Stepwise edits to a minibinder against a regulator of ribonuclease activity B domain-containing protein

The target was a regulator of ribonuclease activity B domain-containing protein from Bacteroidota, possibly a single domain of it. Its site spanned a helical surface of hydrophobic and charged side chains and an acidic strand with an exposed backbone edge.

Target sequence: MQTDLTQLKSIFIKMNEDGFDTKSSLKWSFYFIDTRKDKLELLFRELKDYNYVIEKFDFNKDDEWVLQVSKIDSLTPEKLHKRNIAFNELADFYDAKLYDGWDVEKL

Starting binder, 75 residues: VPDELLEEGERILRRVERLRAARGEAPREPQPVRYFHLSPQPSPSTGRPRYRMRNRELSPEEIEEEERAFREFLR

Computed backbone of the complex, before any changes:
């Protein structure tokens, strides 16, 4: 059984094998879901202090708000692991339904 | 260690601890985060290649959507 950090290290290796240079600056996004917009707005005000911007903030066909925030960053598996734990706890504090993971996109 | 010297994820965790304490909540261990599926796909907003990692199990309908997006990405 791999630890969550061990899984992230394997994912970074795979991304590099596929030509994604994870040591470069990339656009990292993080996703938060709730049925109420106001909870996600409060959560974003917290993230704004860490230089996140709204990439997308839409109401979907499943009656849920999806907040995608982004920042240009150079993350390692260790830093991303901590960021995921932190965002999951932040979502819990604001009573958001779900911290729904991340994405990474080339600049 | 002063907050400004901490890695960002750690600073956010300390912030959550302080917010919880101000609300009168007991200290607790952070919950683990699971990583389920890494999907290369076109970005919905830009069309550029991206990797998406979900932290939850996907429904059968969502799996079908992810597989469709992956097939389009391979094109």
């Amino acid at each position: 059984m791999q630890t969550d950090l061990t899984q992230l290290k394997s994912i970074f290796i795979k991304m590099n094998e596929d030509g994604f240079d994870t040591k470069s600056s990339l656009k990292w996004s993080f996703y938060f879901i709730d049925t109420r917009k106001d909870k996600l707005e409060l959560l974003f005000r917290e993230l704004k202090d860490y230089n996140y911007v709204i990439e997308k903030f839409d109401f979907n066909k499943d009656d849920e708000w999806v907040l995608q925030v982004s920042k240009i960053d150079s993350l390692t598996p260790e830093k991303l692991h901590k960021r995921n734990i932190a965002f999951n706890e932040l979502a819990d504090f604001y009573d958001a339904k779900l911290y729904d993971g991340w994405d990474v996109e080339k600049l | 260690v002063p907050d400004e010297l901490l890695e960002e994820g750690e600073r956010i965790l300390r912030r959550v601890e302080r917010l919880r304490a101000a609300r009168g909540e007991a200290p607790r261990e952070p919950q683990p985060v699971r990583y389920f599926h890494l999907s290369p796909q076109p970005s919905p907003s830009t069309g550029r290649p991206r990797y998406r990692m979900r932290n939850r199990e996907l429904s059968p309908e969502e799996i079908e959507e992810e597989e469709r997006a992956f097939r389009e990405f391979l094109r």

All structures and binding outcomes described here were predicted by computer, and none was measured. Each step edited the best design so far. Edited positions belong to the binder, and their contact partners to the target.

Step 1, P49L, replaced a proline in the binder's second strand that only grazed target Phe20 and its surroundings. The variant was superior by the score and was kept. Leu49 rested against Phe20, probably adding hydrophobic contact.

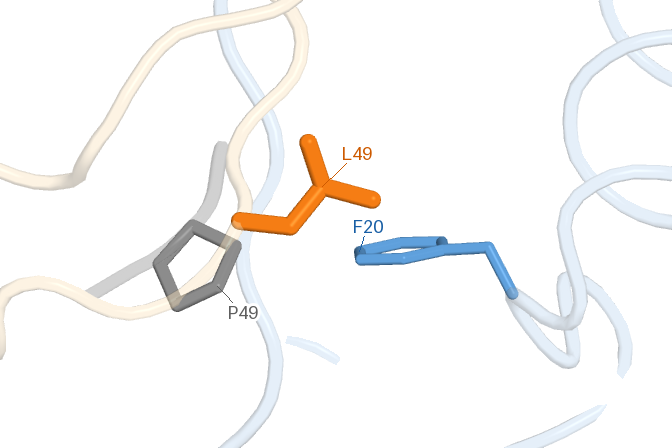
P49L beside target Phe20, with the old side chain gray, the new one orange and the target blue. Only one of the repeated predictions is pictured each time, with dashes for its possible hydrogen bonds; the text goes by what most predictions agree on, which may be fewer bonds.

Step 2, R50N+M53L, changed the same strand, where Arg50 hydrogen-bonded to target Tyr31 and paired with Asp103, and Met53 touched Ile11 and Trp102. By the score, this design was inferior. Asn50 bonded to the Val104 backbone but lost the Tyr31 bond and the salt bridge, while Leu53 lost Ile11. Either edit could have been responsible.

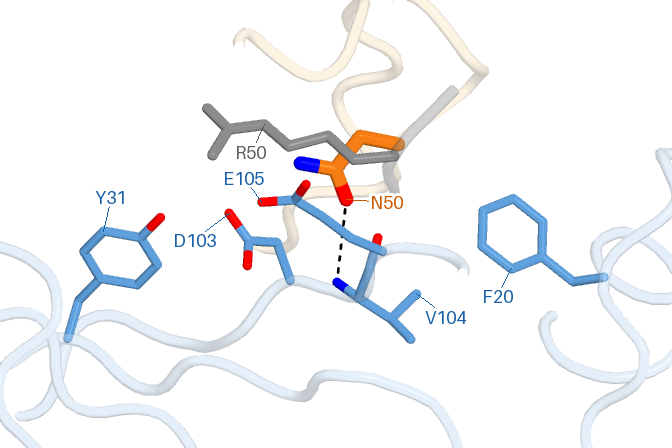
R50N near target Tyr31, Asp103 and Val104.

In step 3, S45D altered a loop serine that brushed target Glu105. The score was essentially unchanged, and the edit was not kept. Asp45 paired with Lys56 but lay near Glu55, so attraction and repulsion may have cancelled.

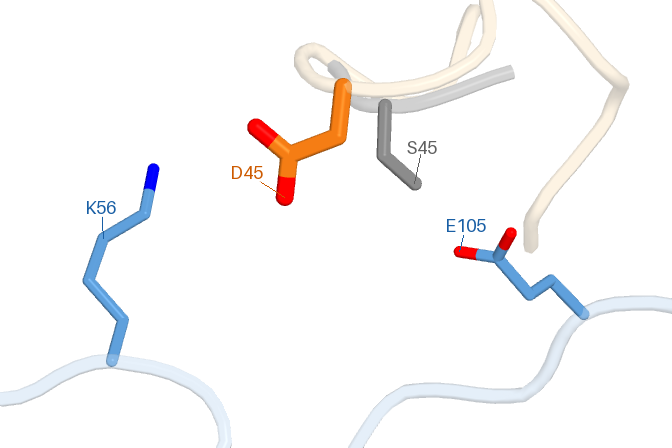
S45D with target Lys56 and Glu105.

Step 4, E8K, reversed a charge in the first helix, where Glu8 paired with target Lys71 and Arg83 and hydrogen-bonded to Tyr52. The variant scored about level and was set aside. Lys8 lost those bonds but still lay against Tyr50 and Arg83. Relief of repulsion from target Asp73 perhaps compensated.

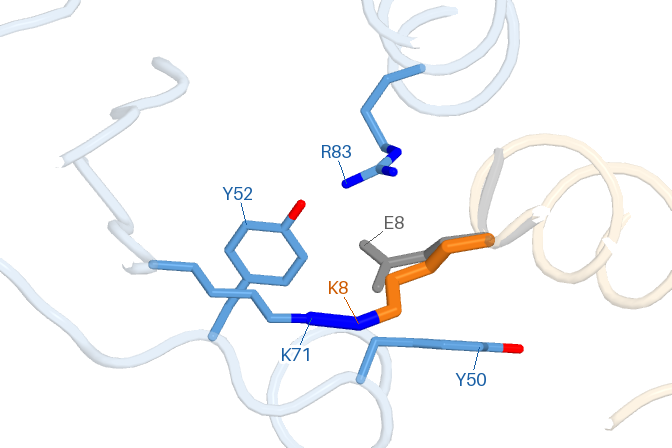
E8K among target Tyr50, Tyr52, Lys71 and Arg83.

Step 5 was V16T+R20I, further along that helix. Val16 touched target Glu89 and Leu90, while Arg20 bridged Glu89 and Asp92 and leaned on Phe93. Neither superior nor inferior by the score, the pair was dropped. Both new residues touched Phe93, and a new salt bridge from binder Arg15 to target Asp49 may have helped offset those lost.

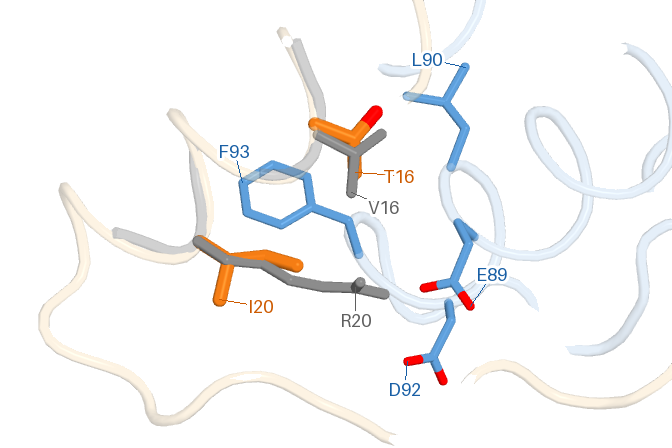
V16T+R20I with target Glu89, Leu90, Asp92 and Phe93.

Step 6, R20E+R56Q, replaced the same Arg20 and the loop residue Arg56, which touched target Leu98 and paired with Asp100. The result was far inferior by the score. Glu20 faced the like-charged Glu89, Gln56 made little contact, and binder Tyr35 lost hydrogen bonds. Since removing Arg20 had been tolerated in step 5, the added repulsion or the loss of Arg56 seemed the likelier cause.

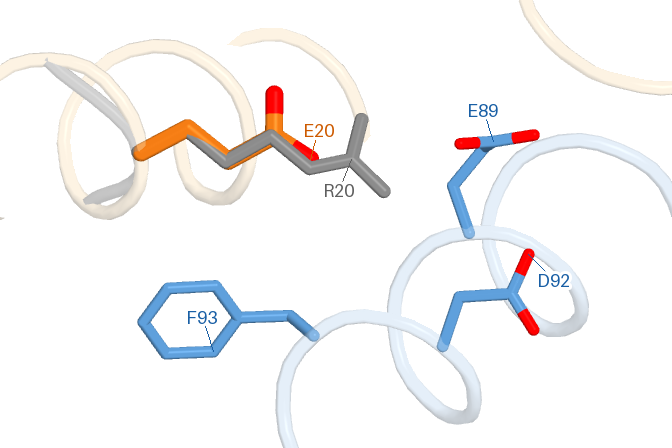
R20E with target Glu89, Asp92 and Phe93.

Step 7 combined Q31H+F36K+S45D. Gln31, in a loop, bonded to target Glu89 through its backbone, Phe36 in the first strand had no lasting partner, and Ser45 skimmed Glu105. This combination proved superior by the score and was carried forward. His31 added a hydrogen bond to Glu89, Lys36 stayed unengaged, Asp45 lay near Glu55, and binder Arg34 gained a salt bridge to target Asp4. The new bonds may have helped, but no single edit could be credited.

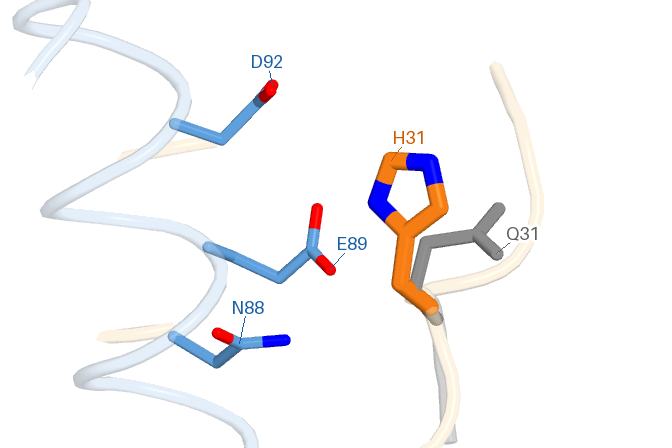
Q31H near target Asn88, Glu89 and Asp92.

In step 8, R28K+R34K+L49M replaced loop residues Arg28, paired with target Glu89 and Asp92, and Arg34, paired with Asp4, along with Leu49, here only loosely against Phe20. The score placed the variant as far inferior. Lys28 kept only Asp92, Lys34 lost its partner, and Met49 hardly reached Phe20. Lysine preserved the charge but apparently lacked the reach of arginine's broad guanidinium group.

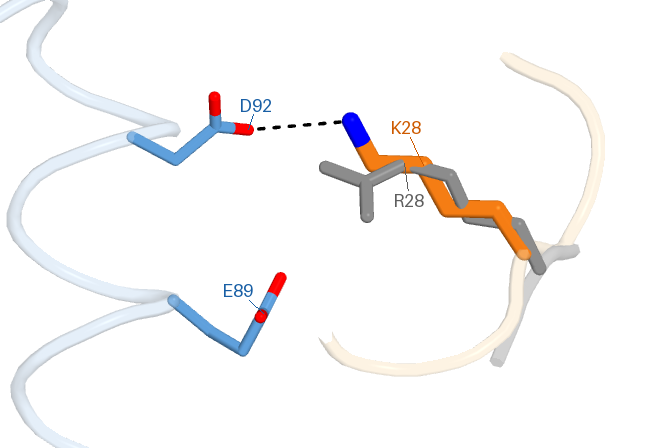
R28K with target Glu89 and Asp92.

Step 9, V16M+R50W, enlarged Val16, next to target Glu89 and Leu90, and replaced Arg50, bonded to Tyr31 and Asp103. It was markedly inferior by the score. Met16 reached Glu46, Leu90 and Phe93, whereas Trp50 touched only Glu105 and nearby hydrogen bonds disappeared. As in step 2, removing a positive charge opposite the acidic strand was a plausible cost.

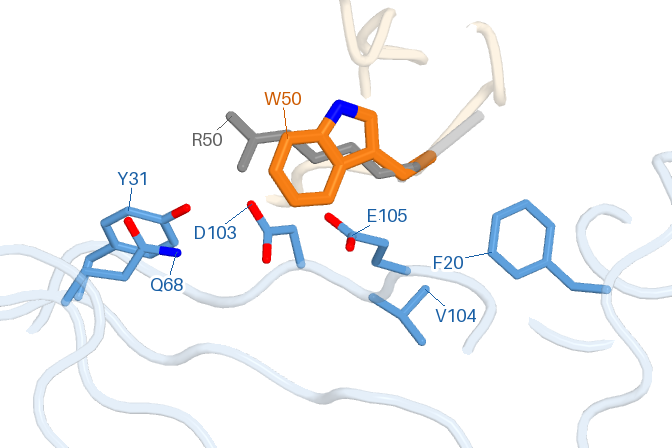
R50W near target Tyr31, Asp103 and Glu105.

Step 10 was R34K+R52M+N55D. Arg34 paired with target Asp4, Arg52 in the second strand paired with Asp100 and bonded to the target backbone, and loop residue Asn55 bonded to Tyr99 and Asp100. By the score, the design was greatly inferior. Met52 merely touched Asp100, and Lys34 and Asp55 had no firm partners. Losing an arginine and adding an acid near Asp100 probably spoiled the charge match.

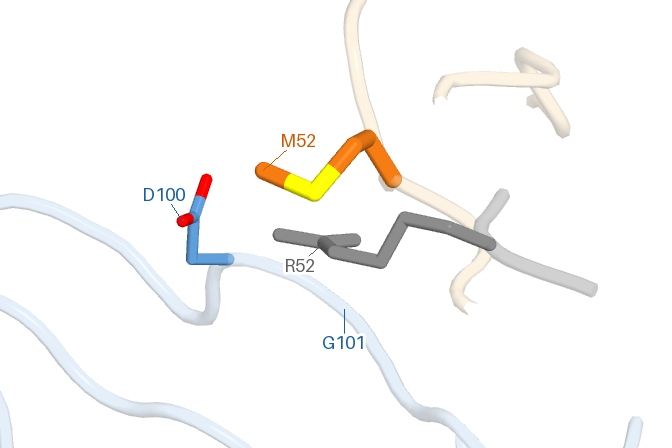
R52M with target Asp100 and Gly101, the old binder overlaid on the new pose.

Step 11, R11Q+S43N, changed Arg11, a helix residue against target Tyr50, and Ser43, a first-strand residue hydrogen-bonded to Glu105. The pair was superior by the score and became the best design so far. Both contacts persisted, binder Arg15 now engaged target Asp49 and Tyr50, and binder Asp45 no longer lay near Glu55. The benefit may therefore have been indirect.

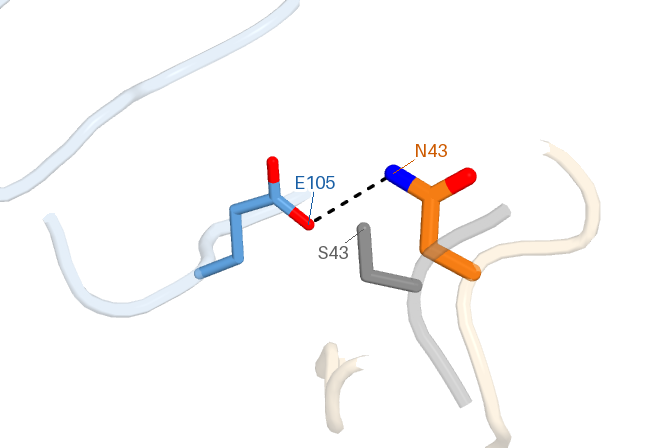
S43N beside target Glu105.

In step 12, E7D shortened a loop glutamate that touched target Lys79 and paired with Arg83. The score hardly moved, and Glu7 was retained. Asp7 fell almost out of contact, suggesting that this salt bridge contributed little.

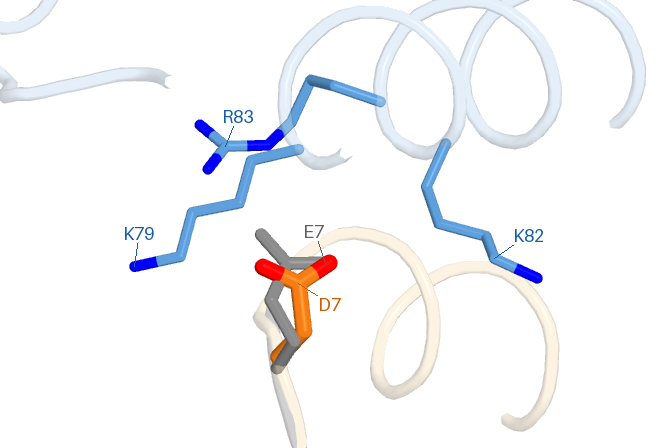
E7D with target Lys79, Lys82 and Arg83.

Step 13, E7W+E8Y+M53L, replaced both glutamates paired with target Arg83, plus Met53 on Trp102. The variant came out inferior by the score. Trp7 touched Glu78 and Lys79, Tyr8 bonded to Asn51, and Leu53 kept Trp102. Binder positions 7, 8 and 10 all lost their salt bridges, which may have mattered collectively, although M53L could also have contributed.

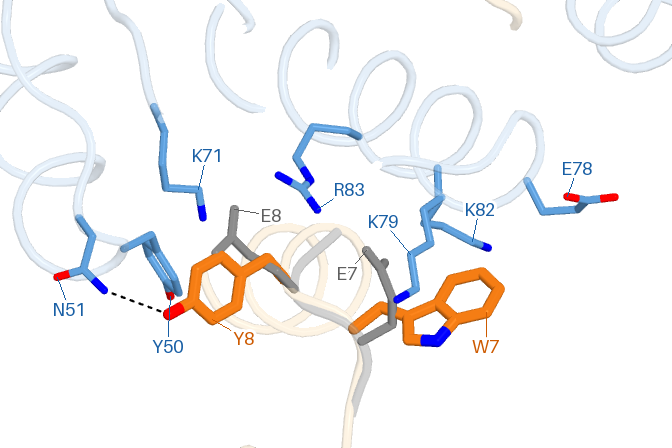
E7W+E8Y near target Asn51, Lys71, Glu78, Lys79 and Arg83.

Step 14, E8I+L13P, removed the charge of Glu8 opposite target Lys71 and Arg83 and replaced Leu13, seated on Ile85, Ala86 and Glu89. It was inferior by a wide margin in the score. Ile8 lay against Tyr50 and Arg83, Pro13 kept only Ala86, and binder Val16 and Arg20 lost their hold on Glu89. Proline lacks a backbone hydrogen-bond donor and probably distorted the helix.

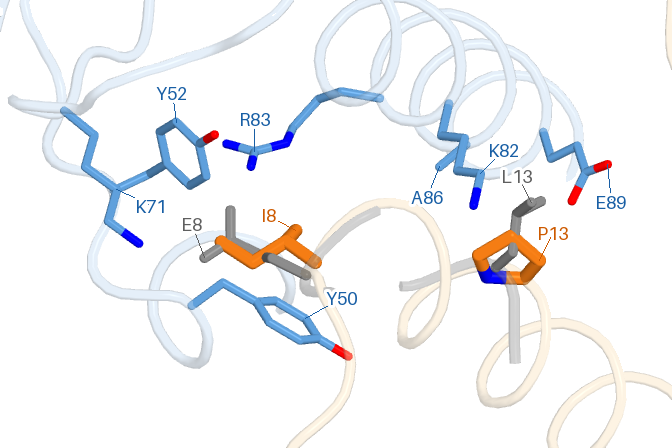
E8I+L13P near target Tyr50, Arg83, Ala86 and Glu89.

Step 15, L49W, enlarged the leucine resting on target Phe20. Tryptophan was inferior by the score. It still touched Phe20, so the contacts did not explain the difference.

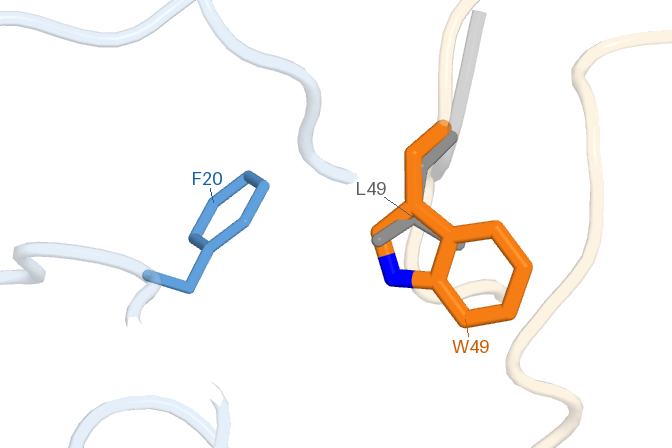
L49W beside target Phe20.

In step 16, R28K+M53I changed Arg28, which bridged target Glu89 and Asp92, and Met53, which met Trp102 through backbone and side chain. The score showed a far inferior design. Ile53 preserved those contacts, but Lys28 again lost Glu89 and binder Asn55 lost a bond to Asp100. With step 8, this suggested a need for Arg28, though that edit was never tested alone.

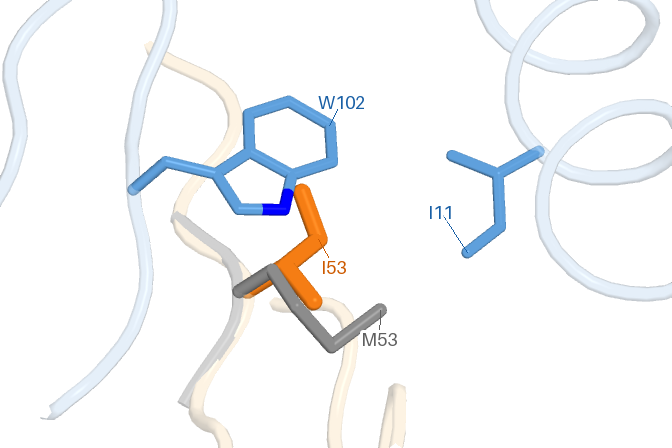
M53I with target Ile11 and Trp102.

Step 17, Y35L+L49V, shortened Leu49 on target Phe20 and replaced Tyr35, a loop residue that lay against Asp4 and Leu8 and hydrogen-bonded to Gln7, His81 and Asn84. This pair was much inferior by the score. Leu35 touched only Gln7 and Leu8, without hydrogen bonds, and Val49 scarcely reached Phe20. Both smaller side chains probably left their sites underfilled.

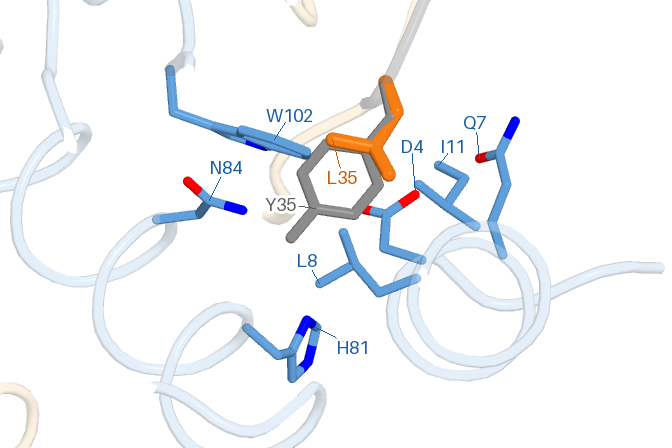
Y35L among target Asp4, Gln7, Leu8, His81 and Asn84.

The best design overall came from step 11 and carried R11Q+Q31H+F36K+S43N+S45D+P49L. It was far superior to the start by the score, and its interface was predicted with confidence.

Final binder: VPDELLEEGEQILRRVERLRAARGEAPREPHPVRYKHLSPQPNPDTGRLRYRMRNRELSPEEIEEEERAFREFLR

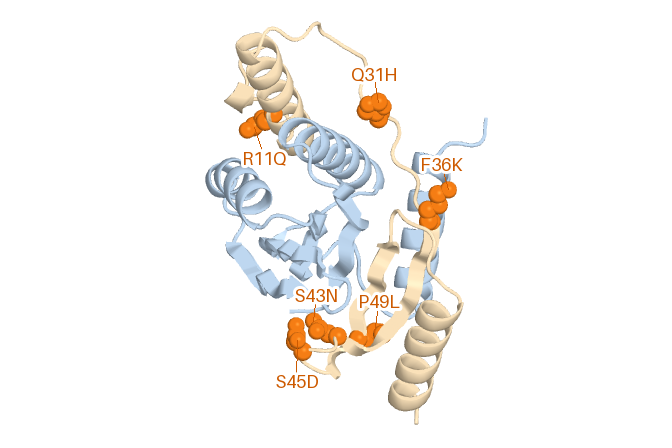
The final complex, with the target pale blue, the binder pale orange and side chains that differ from the start as orange spheres.

Overall, the predictions favored a binder strand paired with the backbone of target Trp102 and Val104 through Met53 and Tyr51, with arginines at binder positions 50, 52, 54 and 56 facing Asp100 and Asp103. Leucine was the best residue tried at position 49, against target Phe20. On the helical surface, the favored design placed hydrophobic binder residues Ile12, Leu13, Val16 and Leu19 along the target helix from Ile85 to Phe93. It also kept binder Arg28 across Glu89 and Asp92, Arg34 at Asp4, and a hydrogen-bonding tyrosine at position 35.

Binder positions 7 and 8 tolerated the single edits tried. The predictions disfavored designs with proline in the first helix, added acids near target Glu89 or Asp100, lysine in place of the loop arginines, or branched replacements for binder Met53, although each of these lessons rested on combined edits.